Q: The target is a response regulator from Pedobacter: MEKKILVIDDNADILELVTMILELDGFEVVSSKNGLETESLVAEHKPDAILLDVLLGNVDGRYLCHLVKSNSETSHIPVIMISASHAARSIQEGYCQPDDFVSKPFDIDDLVFRIRKLL

The starting binder is a nanobody: QVQLQESGGGSVQAGGSLKLSCAASGRSISTYAIGWFRQAPGQDREFVATIYADGYALYADSVKGRFTISRDNAKNTGYLQMNSLKPEDTAVYYCAAGNRYTNPFDENWDYWGQGTQVTVSS

Predicted starting complex, target first:
């Protein structure tokens, strides 16, 4: 059974790398560089987990996490937030609590392990 | 286009309260995030609070527990209730509006008001 992972990150290199690694590990991957598409992609693809960058240009991934977790149809989907930003960390208190939080740069094998742990 | 106009600023003694308003015109901002920023003389503009269209709100650590952001979409207006004011809250306060998912630390908000002065005396 192939699990579907949604990956939202505005860095094309990160999207390409993560997609390749997850596909090699047996996942189906849907990806987008555009945070504005996140709600529609979740509704369309019904992913088994979401990897979500905190900083998506002028879009806040933490608010997108809140939207996923506050919608009864999607609240069961694990969300892993990924961030290099200290400022994003400093306001995380009071935000949606994602299922996991990973700092950039990250170890690819560790990321796969974290995804598997939540599925 | 959206035009934002702040009001409700003024002078108050420490410990006092003020309520700022951010009236929008031109189009409805009901789907926008509304933000408040402030700038004291000689300082960088700093994030104060954001409220998203669904009412979810975020605050800077320096104002958490003292300030409350709110919105009234029927009046096309955002609000910032400021309680327990301190002299260090003295600044020009700016209202901003941005896309529904706006990153509060990204100062590239779509629309900005002209600012309203808040002065807190000891």
């Amino acid at each position: 059974m192939e699990k579907k992972i949604l990956v939202i990150d505005d860095n094309a290199d990160i999207l390409e790398l993560v997609t390749m690694i997850l596909e090699l590990d047996g996942f189906e991957v849907v990806s987008s560089k555009n945070g504005l598409e996140t709600e529609s992609l979740v509704a369309e693809h019904k992913p088994d987990a979401i990897l979500l960058d905190v900083l998506l240009g002028n879009v806040d991934g933490r608010y997108l996490c809140h939207l996923v977790k506050s919608n009864s149809e999607t609240s069961h989907i694990p969300v892993i937030m990924i961030s290099a930003s200290h400022a994003a960390r400093s306001i995380q208190e009071g935000y949606c609590q994602p299922d996991d939080f990973v700092s950039k740069p990250f170890d690819i094998d560790d990321l796969v392990f974290r995804i598997r742990k939540l599925l | 286009q959206v035009q934002l106009q702040e009001s409700g600023g003024g002078s108050v003694q420490a410990g006092g309260s003020l309520k700022l308003s951010c009236a929008a015109s031109g189009r409805s901002i009901s789907t926008y995030a509304i933000g408040w920023f402030r700038q004291a003389p000689g300082q960088d503009r700093e994030f104060v609070a954001t409220i998203y269209a669904d009412g979810y709100a975020l605050y800077a650590d320096s104002v958490k527990g003292r300030f409350t952001i709110s919105r009234d979409n029927a009046k096309n207006t955002g609000y910032l209730q400021m309680n327990s004011l301190k002299p260090e809250d003295t600044a020009v306060y700016y209202c901003a509006a941005g896309n529904r998912y706006t990153n509060p630390f990204d100062e590239n908000w779509d629309y900005w008001g002209q600012g309203t002065q808040v002065t807190v005396s000891s």

Numbering each chain sequentially, how does this design sit?

A: The binder's CDR2 gathers around target Tyr63: Tyr52 leans on it, Asp54 hydrogen-bonds to it and to target His66, and Tyr56 packs against both and target Tyr95. In CDR3, Tyr101 lies among target Leu36, Val59, Tyr63, Leu64 and Leu67 and hydrogen-bonds to Glu39, while binder residues 103 to 106 mostly follow the target loop around Asn58. All structures and effects on binding here are computed, not measured.

Q: What does Tyr32Asn do in the binder's CDR1?

A: It ranks better and becomes the parent sequence, the best so far, on which further mutations are made. Neither side chain keeps steady contact with the target, and binder Tyr56 loses a hydrogen bond to the backbone of target Cys96, so the contacts leave the gain unexplained.

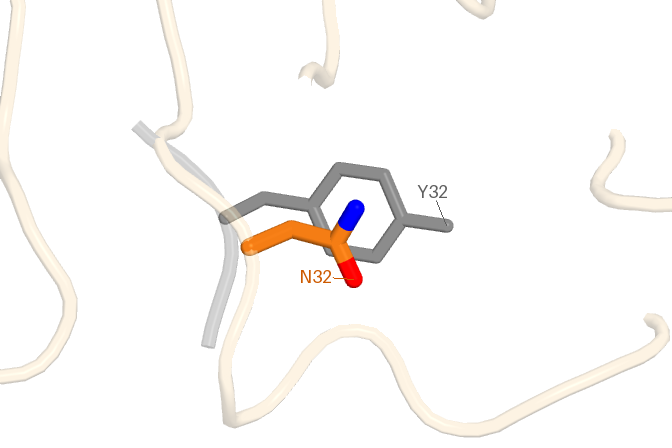
Tyr32Asn, with the old side chain gray and the new one orange; target residues, blue in close-ups, are too distant to appear. Dashes in these pictures mark polar contacts in a single prediction; the text counts only contacts that most of the models share.

Q: What about Arg100Lys + Tyr101Arg in CDR3?

A: The pair ranks far worse, with no reliable placement on the target. In the parent sequence, Arg100 forms a salt bridge with target Glu39. Lysine keeps that charge, but arginine at 101 plausibly suits the tyrosine's largely hydrophobic surroundings poorly. Neither mutation is isolated.

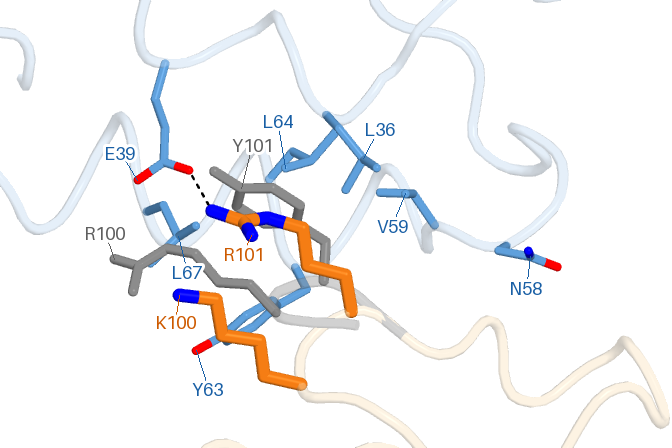
Arg100Lys + Tyr101Arg, with target residues including Leu36, Glu39 and Tyr63.

Q: And Tyr101Asn + Asn103Asp?

A: This is expected to be a much weaker binder, and its position is uncertain. Asparagine probably cannot fill the space of the Tyr101 ring. Binder Asn103 rests against target Asn58 and Asp60, so aspartate could also bring charge repulsion.

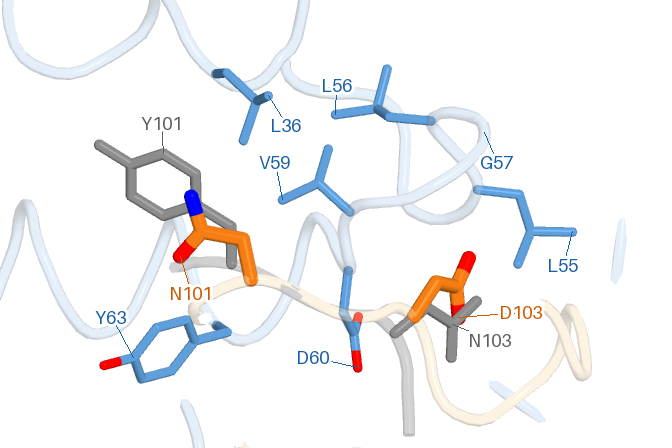
Tyr101Asn + Asn103Asp, with target residues including Leu36, Val59, Asp60 and Tyr63.

Q: How does Thr102Val + Pro104Asp fare in the same loop?

A: It is computed to be favorable, and both mutations join the parent sequence. Binder residue 102 only grazes target Asn58 and Asp60 either way. Pro104 packs against target Asp60, whereas Asp104 forms a salt bridge with target Arg62, which may outweigh sitting near Asp60's like charge.

Binder Asn103 also gains a hydrogen bond to the backbone of target Gly57, Phe105 meets target Leu55, and Asn108 meets target Asn58, though binder Asn99 loses its bond to that residue's backbone. Credit belongs to the pair.

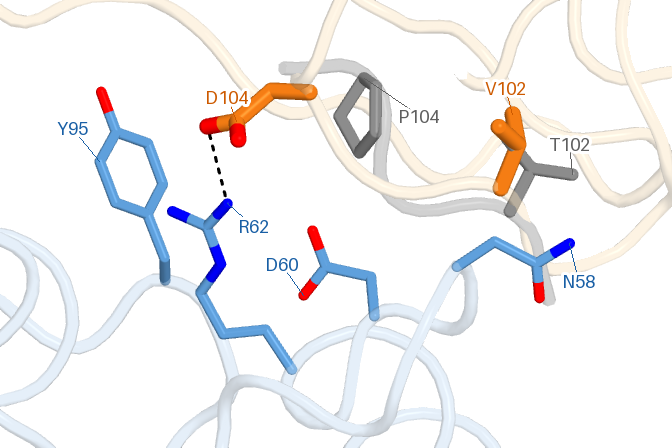
Thr102Val + Pro104Asp, with target Asn58, Asp60, Arg62 and Tyr95.

Q: What comes of Tyr56Phe + Asn99Phe, in CDR2 and CDR3?

A: The variant ranks better and is carried forward. Phe56 preserves the packing on target Tyr63, His66 and Tyr95, so the hydroxyl appears dispensable. Where Asn99 only brushes target Asn58, Phe99 lies against both Asn58 and Val59. That added surface could explain the gain, although the two changes arrive together.

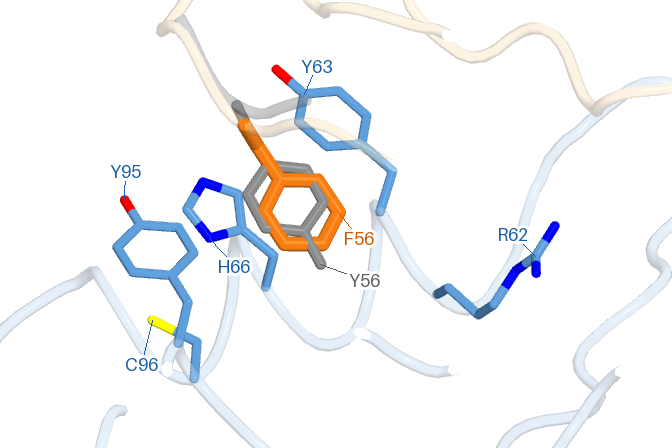
Tyr56Phe, with target residues including Tyr63, His66 and Tyr95.

Q: What happens with Tyr52Arg + Phe56Met in CDR2?

A: A much weaker binder is expected, and no dependable binding arrangement emerges. Both original rings press on target Tyr63. Flexible side chains may be poor substitutes for these flat faces, even when hydrophobic like methionine.

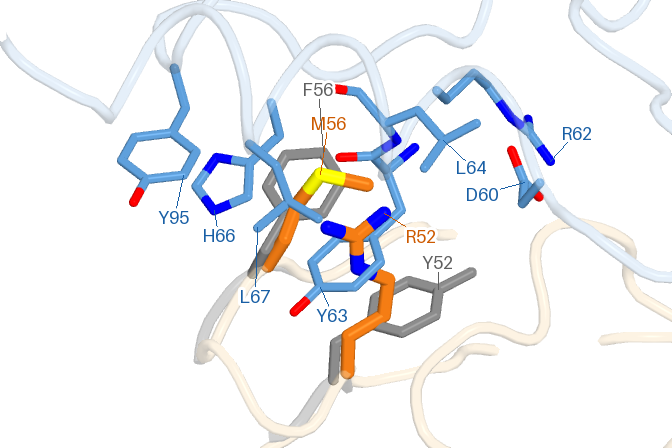
Tyr52Arg + Phe56Met laid onto the earlier design's pose, with target residues including Tyr63, His66 and Tyr95.

Q: And Ala53Trp + Val102Thr?

A: The combination is computed to be strongly unfavorable. Trp53 hydrogen-bonds to target Tyr63, which Ala53 scarcely reaches, and the restored Thr102 stays as marginal as valine. Binder Asp61 and Lys64 gain contact with target Ser90, but Phe99 loses its packing on target Asn58, and Asn103 its backbone hydrogen bond there. The bulky tryptophan may shift the binder at CDR3's expense.

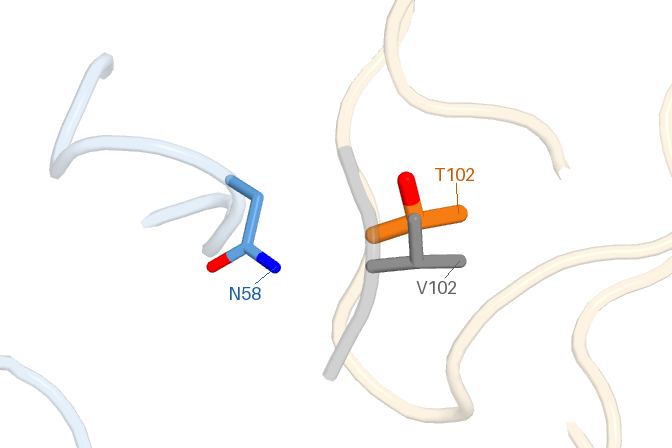
Val102Thr, with target Asn58.

Q: What does Tyr101Ser do by itself?

A: It ranks far worse. Serine only skims target Leu36, Asn58 and Val59, giving up the tyrosine's broad packing and its hydrogen bonds with target Glu39 and Asp60. Binder Asp54 also loses its bond to target Tyr63, and Phe99 and Asn103 lose contacts with target Asn58. Alongside the arginine and asparagine variants, this suggests that Tyr101 anchors the interface.

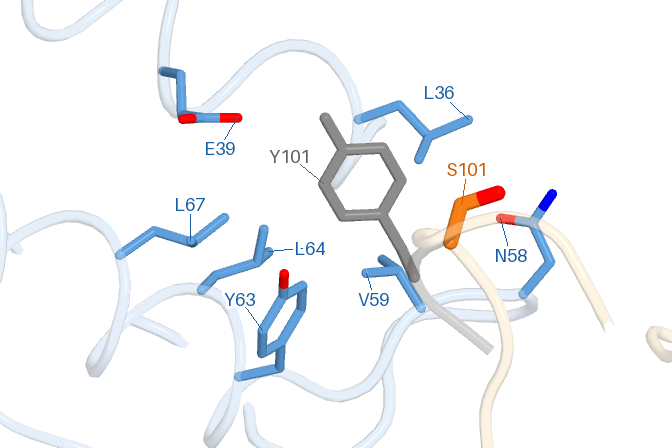
Tyr101Ser, with target residues including Leu36, Glu39, Val59 and Tyr63.

Q: How about Asp54Val in CDR2?

A: This mutation is expected to make a much weaker binder, one that cannot be placed with confidence. Valine's side chain cannot reproduce the aspartate's hydrogen bonds to target Tyr63 and His66, which likely help seat the loop.

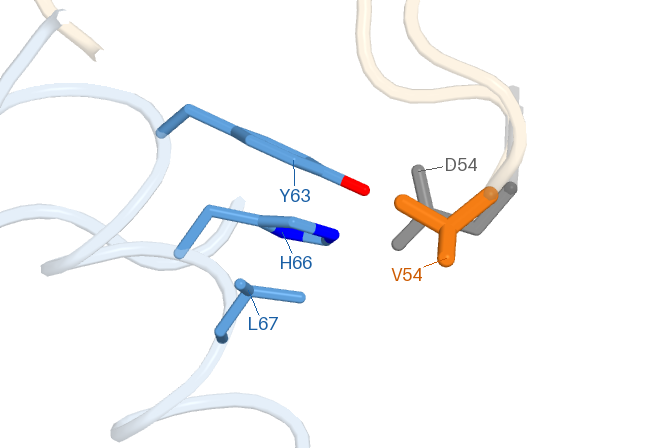
Asp54Val laid onto the earlier design's pose, with target Tyr63, His66 and Leu67.

Q: Where does Tyr59Arg + Phe105Leu land?

A: It ranks about the same, so the parent sequence stays. Arg59 keeps the tyrosine's packing on target Gln92 and adds a backbone hydrogen bond with target Ser90. Binder Ala57 and Asp61 gain bonds to the same stretch, and Phe56 reaches target Arg62. Leu105, however, loses the phenylalanine's contact with target Leu55. Gains and losses may cancel, or these contacts may matter little.

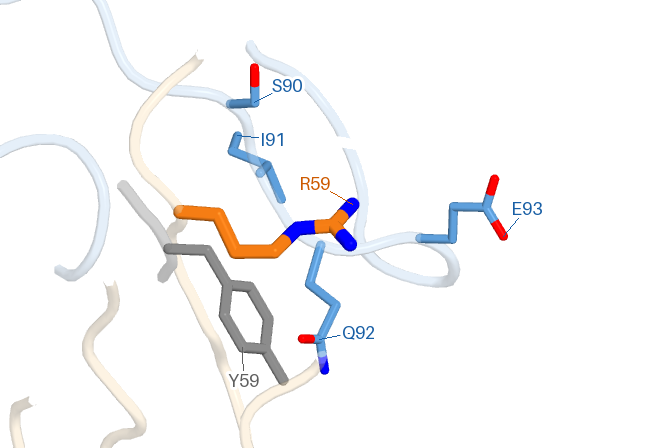
Tyr59Arg, with target Ser90, Ile91, Gln92 and Glu93.

Q: What is the result of Phe56Asp + Asn108His?

A: The result is computed to be highly unfavorable, without a trustworthy model of the complex. Aspartate puts a small charged group where a ring meets target Tyr63, His66 and Tyr95, a likely mismatch. Histidine might also disturb the contact between binder position 108 and target Asn58.

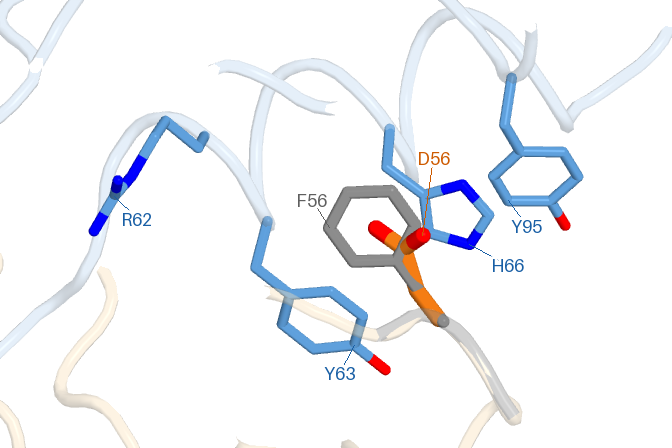
Phe56Asp laid onto the earlier design's pose, with target Arg62, Tyr63, His66 and Tyr95.

Q: And Phe56Asn alone?

A: It ranks far worse, and the binder finds no convincing position. Here a neutral replacement suffices, with nothing else changed. Since tyrosine and phenylalanine both fit, while methionine and aspartate appear only in poorly ranked pairs, this part of the target seems to favor an aromatic ring.

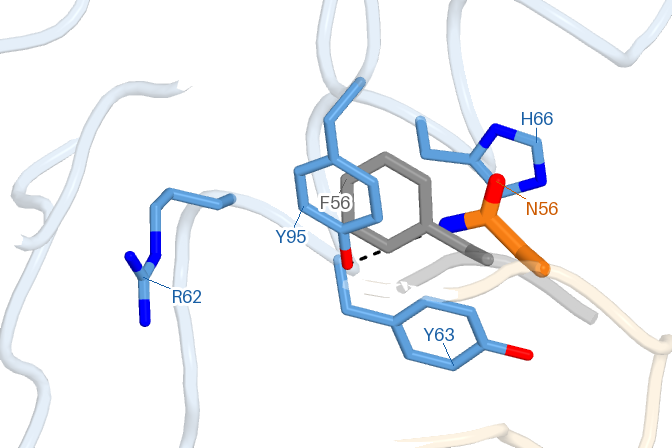
Phe56Asn, with target Arg62, Tyr63, His66 and Tyr95.

Q: What follows from Tyr59Ala + Asn103Asp?

A: Expect a much weaker binder. Ala59 gives up the packing on target Gln92 and hardly reaches target Ser90. Asp103 still rests on target Asn58 and Asp60 but lacks the asparagine's hydrogen bonds to the Gly57 and Asn58 backbone. Despite new contacts from binder residues 55 to 57, the Asp104 salt bridge, Asp54's bond to target Tyr63 and Phe99's packing on target Asn58 disappear. Extra negative charge beside target Asp60 is a plausible cause, though the alanine may contribute.

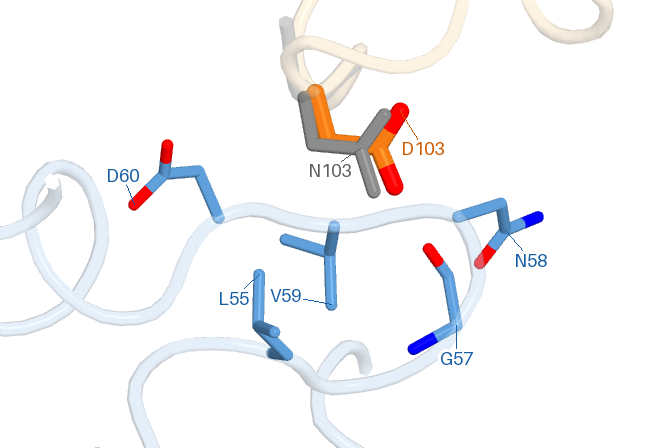
Asn103Asp, with target residues including Gly57, Asn58 and Asp60.

Q: What about the swap Asp54Phe + Phe56Asp?

A: The swap ranks far worse and leaves the binding geometry unresolved. It removes both the hydrogen-bonding group at 54 and the ring at 56, each facing target Tyr63 and His66. Their precise placement apparently matters, since the loop's composition is unchanged.

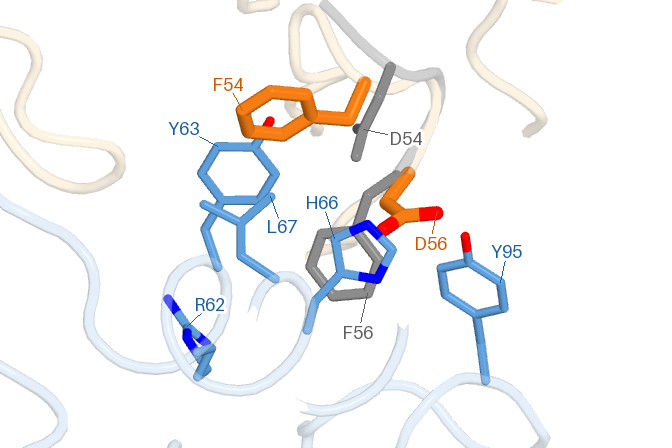
Asp54Phe + Phe56Asp laid onto the earlier design's pose, with target residues including Tyr63, His66 and Tyr95.

Q: And Phe99Val + Asn103Leu in CDR3?

A: These are computed to be very unfavorable together, with no credible docked structure. Valine offers less surface to target Asn58 and Val59, and leucine lacks the amide with which Asn103 can bond to the backbone of target Gly57. Either loss could be responsible.

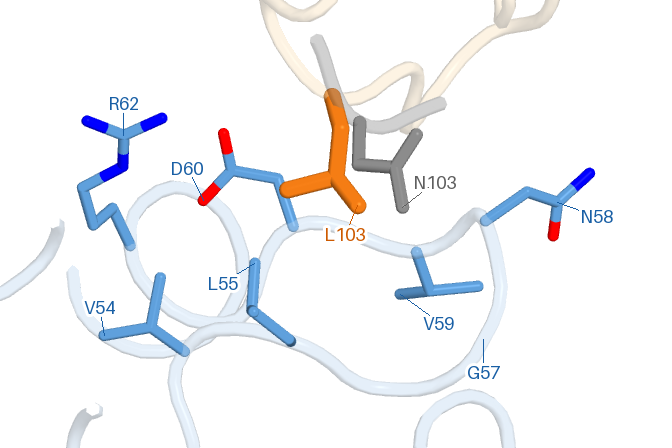
Asn103Leu, with target residues including Gly57, Asn58, Val59 and Asp60.

Q: Which design is best overall?

A: The one carrying Tyr32Asn + Tyr56Phe + Asn99Phe + Thr102Val + Pro104Asp ranks far better than the start, and its interface is predicted with confidence. Its sequence is: QVQLQESGGGSVQAGGSLKLSCAASGRSISTNAIGWFRQAPGQDREFVATIYADGFALYADSVKGRFTISRDNAKNTGYLQMNSLKPEDTAVYYCAAGFRYVNDFDENWDYWGQGTQVTVSS

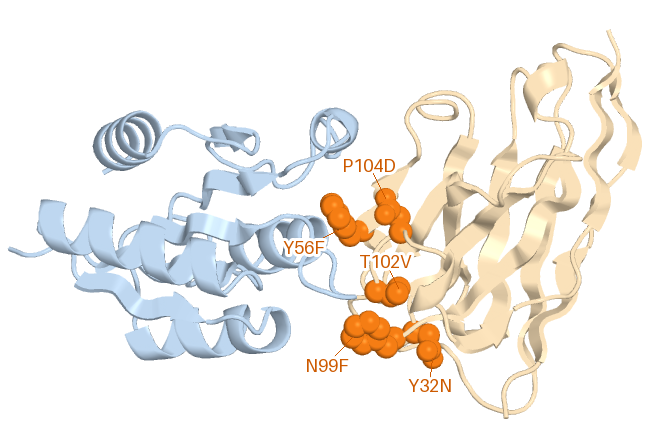
The final complex, with the target pale blue, the binder pale orange and side chains that differ from the start as orange spheres.

Q: What does this target want from a binder?

A: The predictions favor tyrosine at binder position 101, covering the target's hydrophobic patch and bonding to Glu39; aspartate at 54, bonding to target Tyr63 and His66; and an aromatic ring at 56, against those residues and Tyr95. Single mutations support all three.

Paired mutations give weaker support for Tyr52 against target Tyr63, Phe99 over target Asn58 and Val59, neutral, polar Asn103 along that loop, and Asp104 facing target Arg62, accompanied by Val102. Binder positions 59 and 105 tolerate at least the arginine and leucine combination.

The predictions argue against small or charged residues at 56 or 101 and hydrophobic ones at 54, and more tentatively against bulk at 53 and aspartate or leucine at 103. New peripheral contacts do not appear to compensate for loosening the hold on target Tyr63 and the Asn58 loop.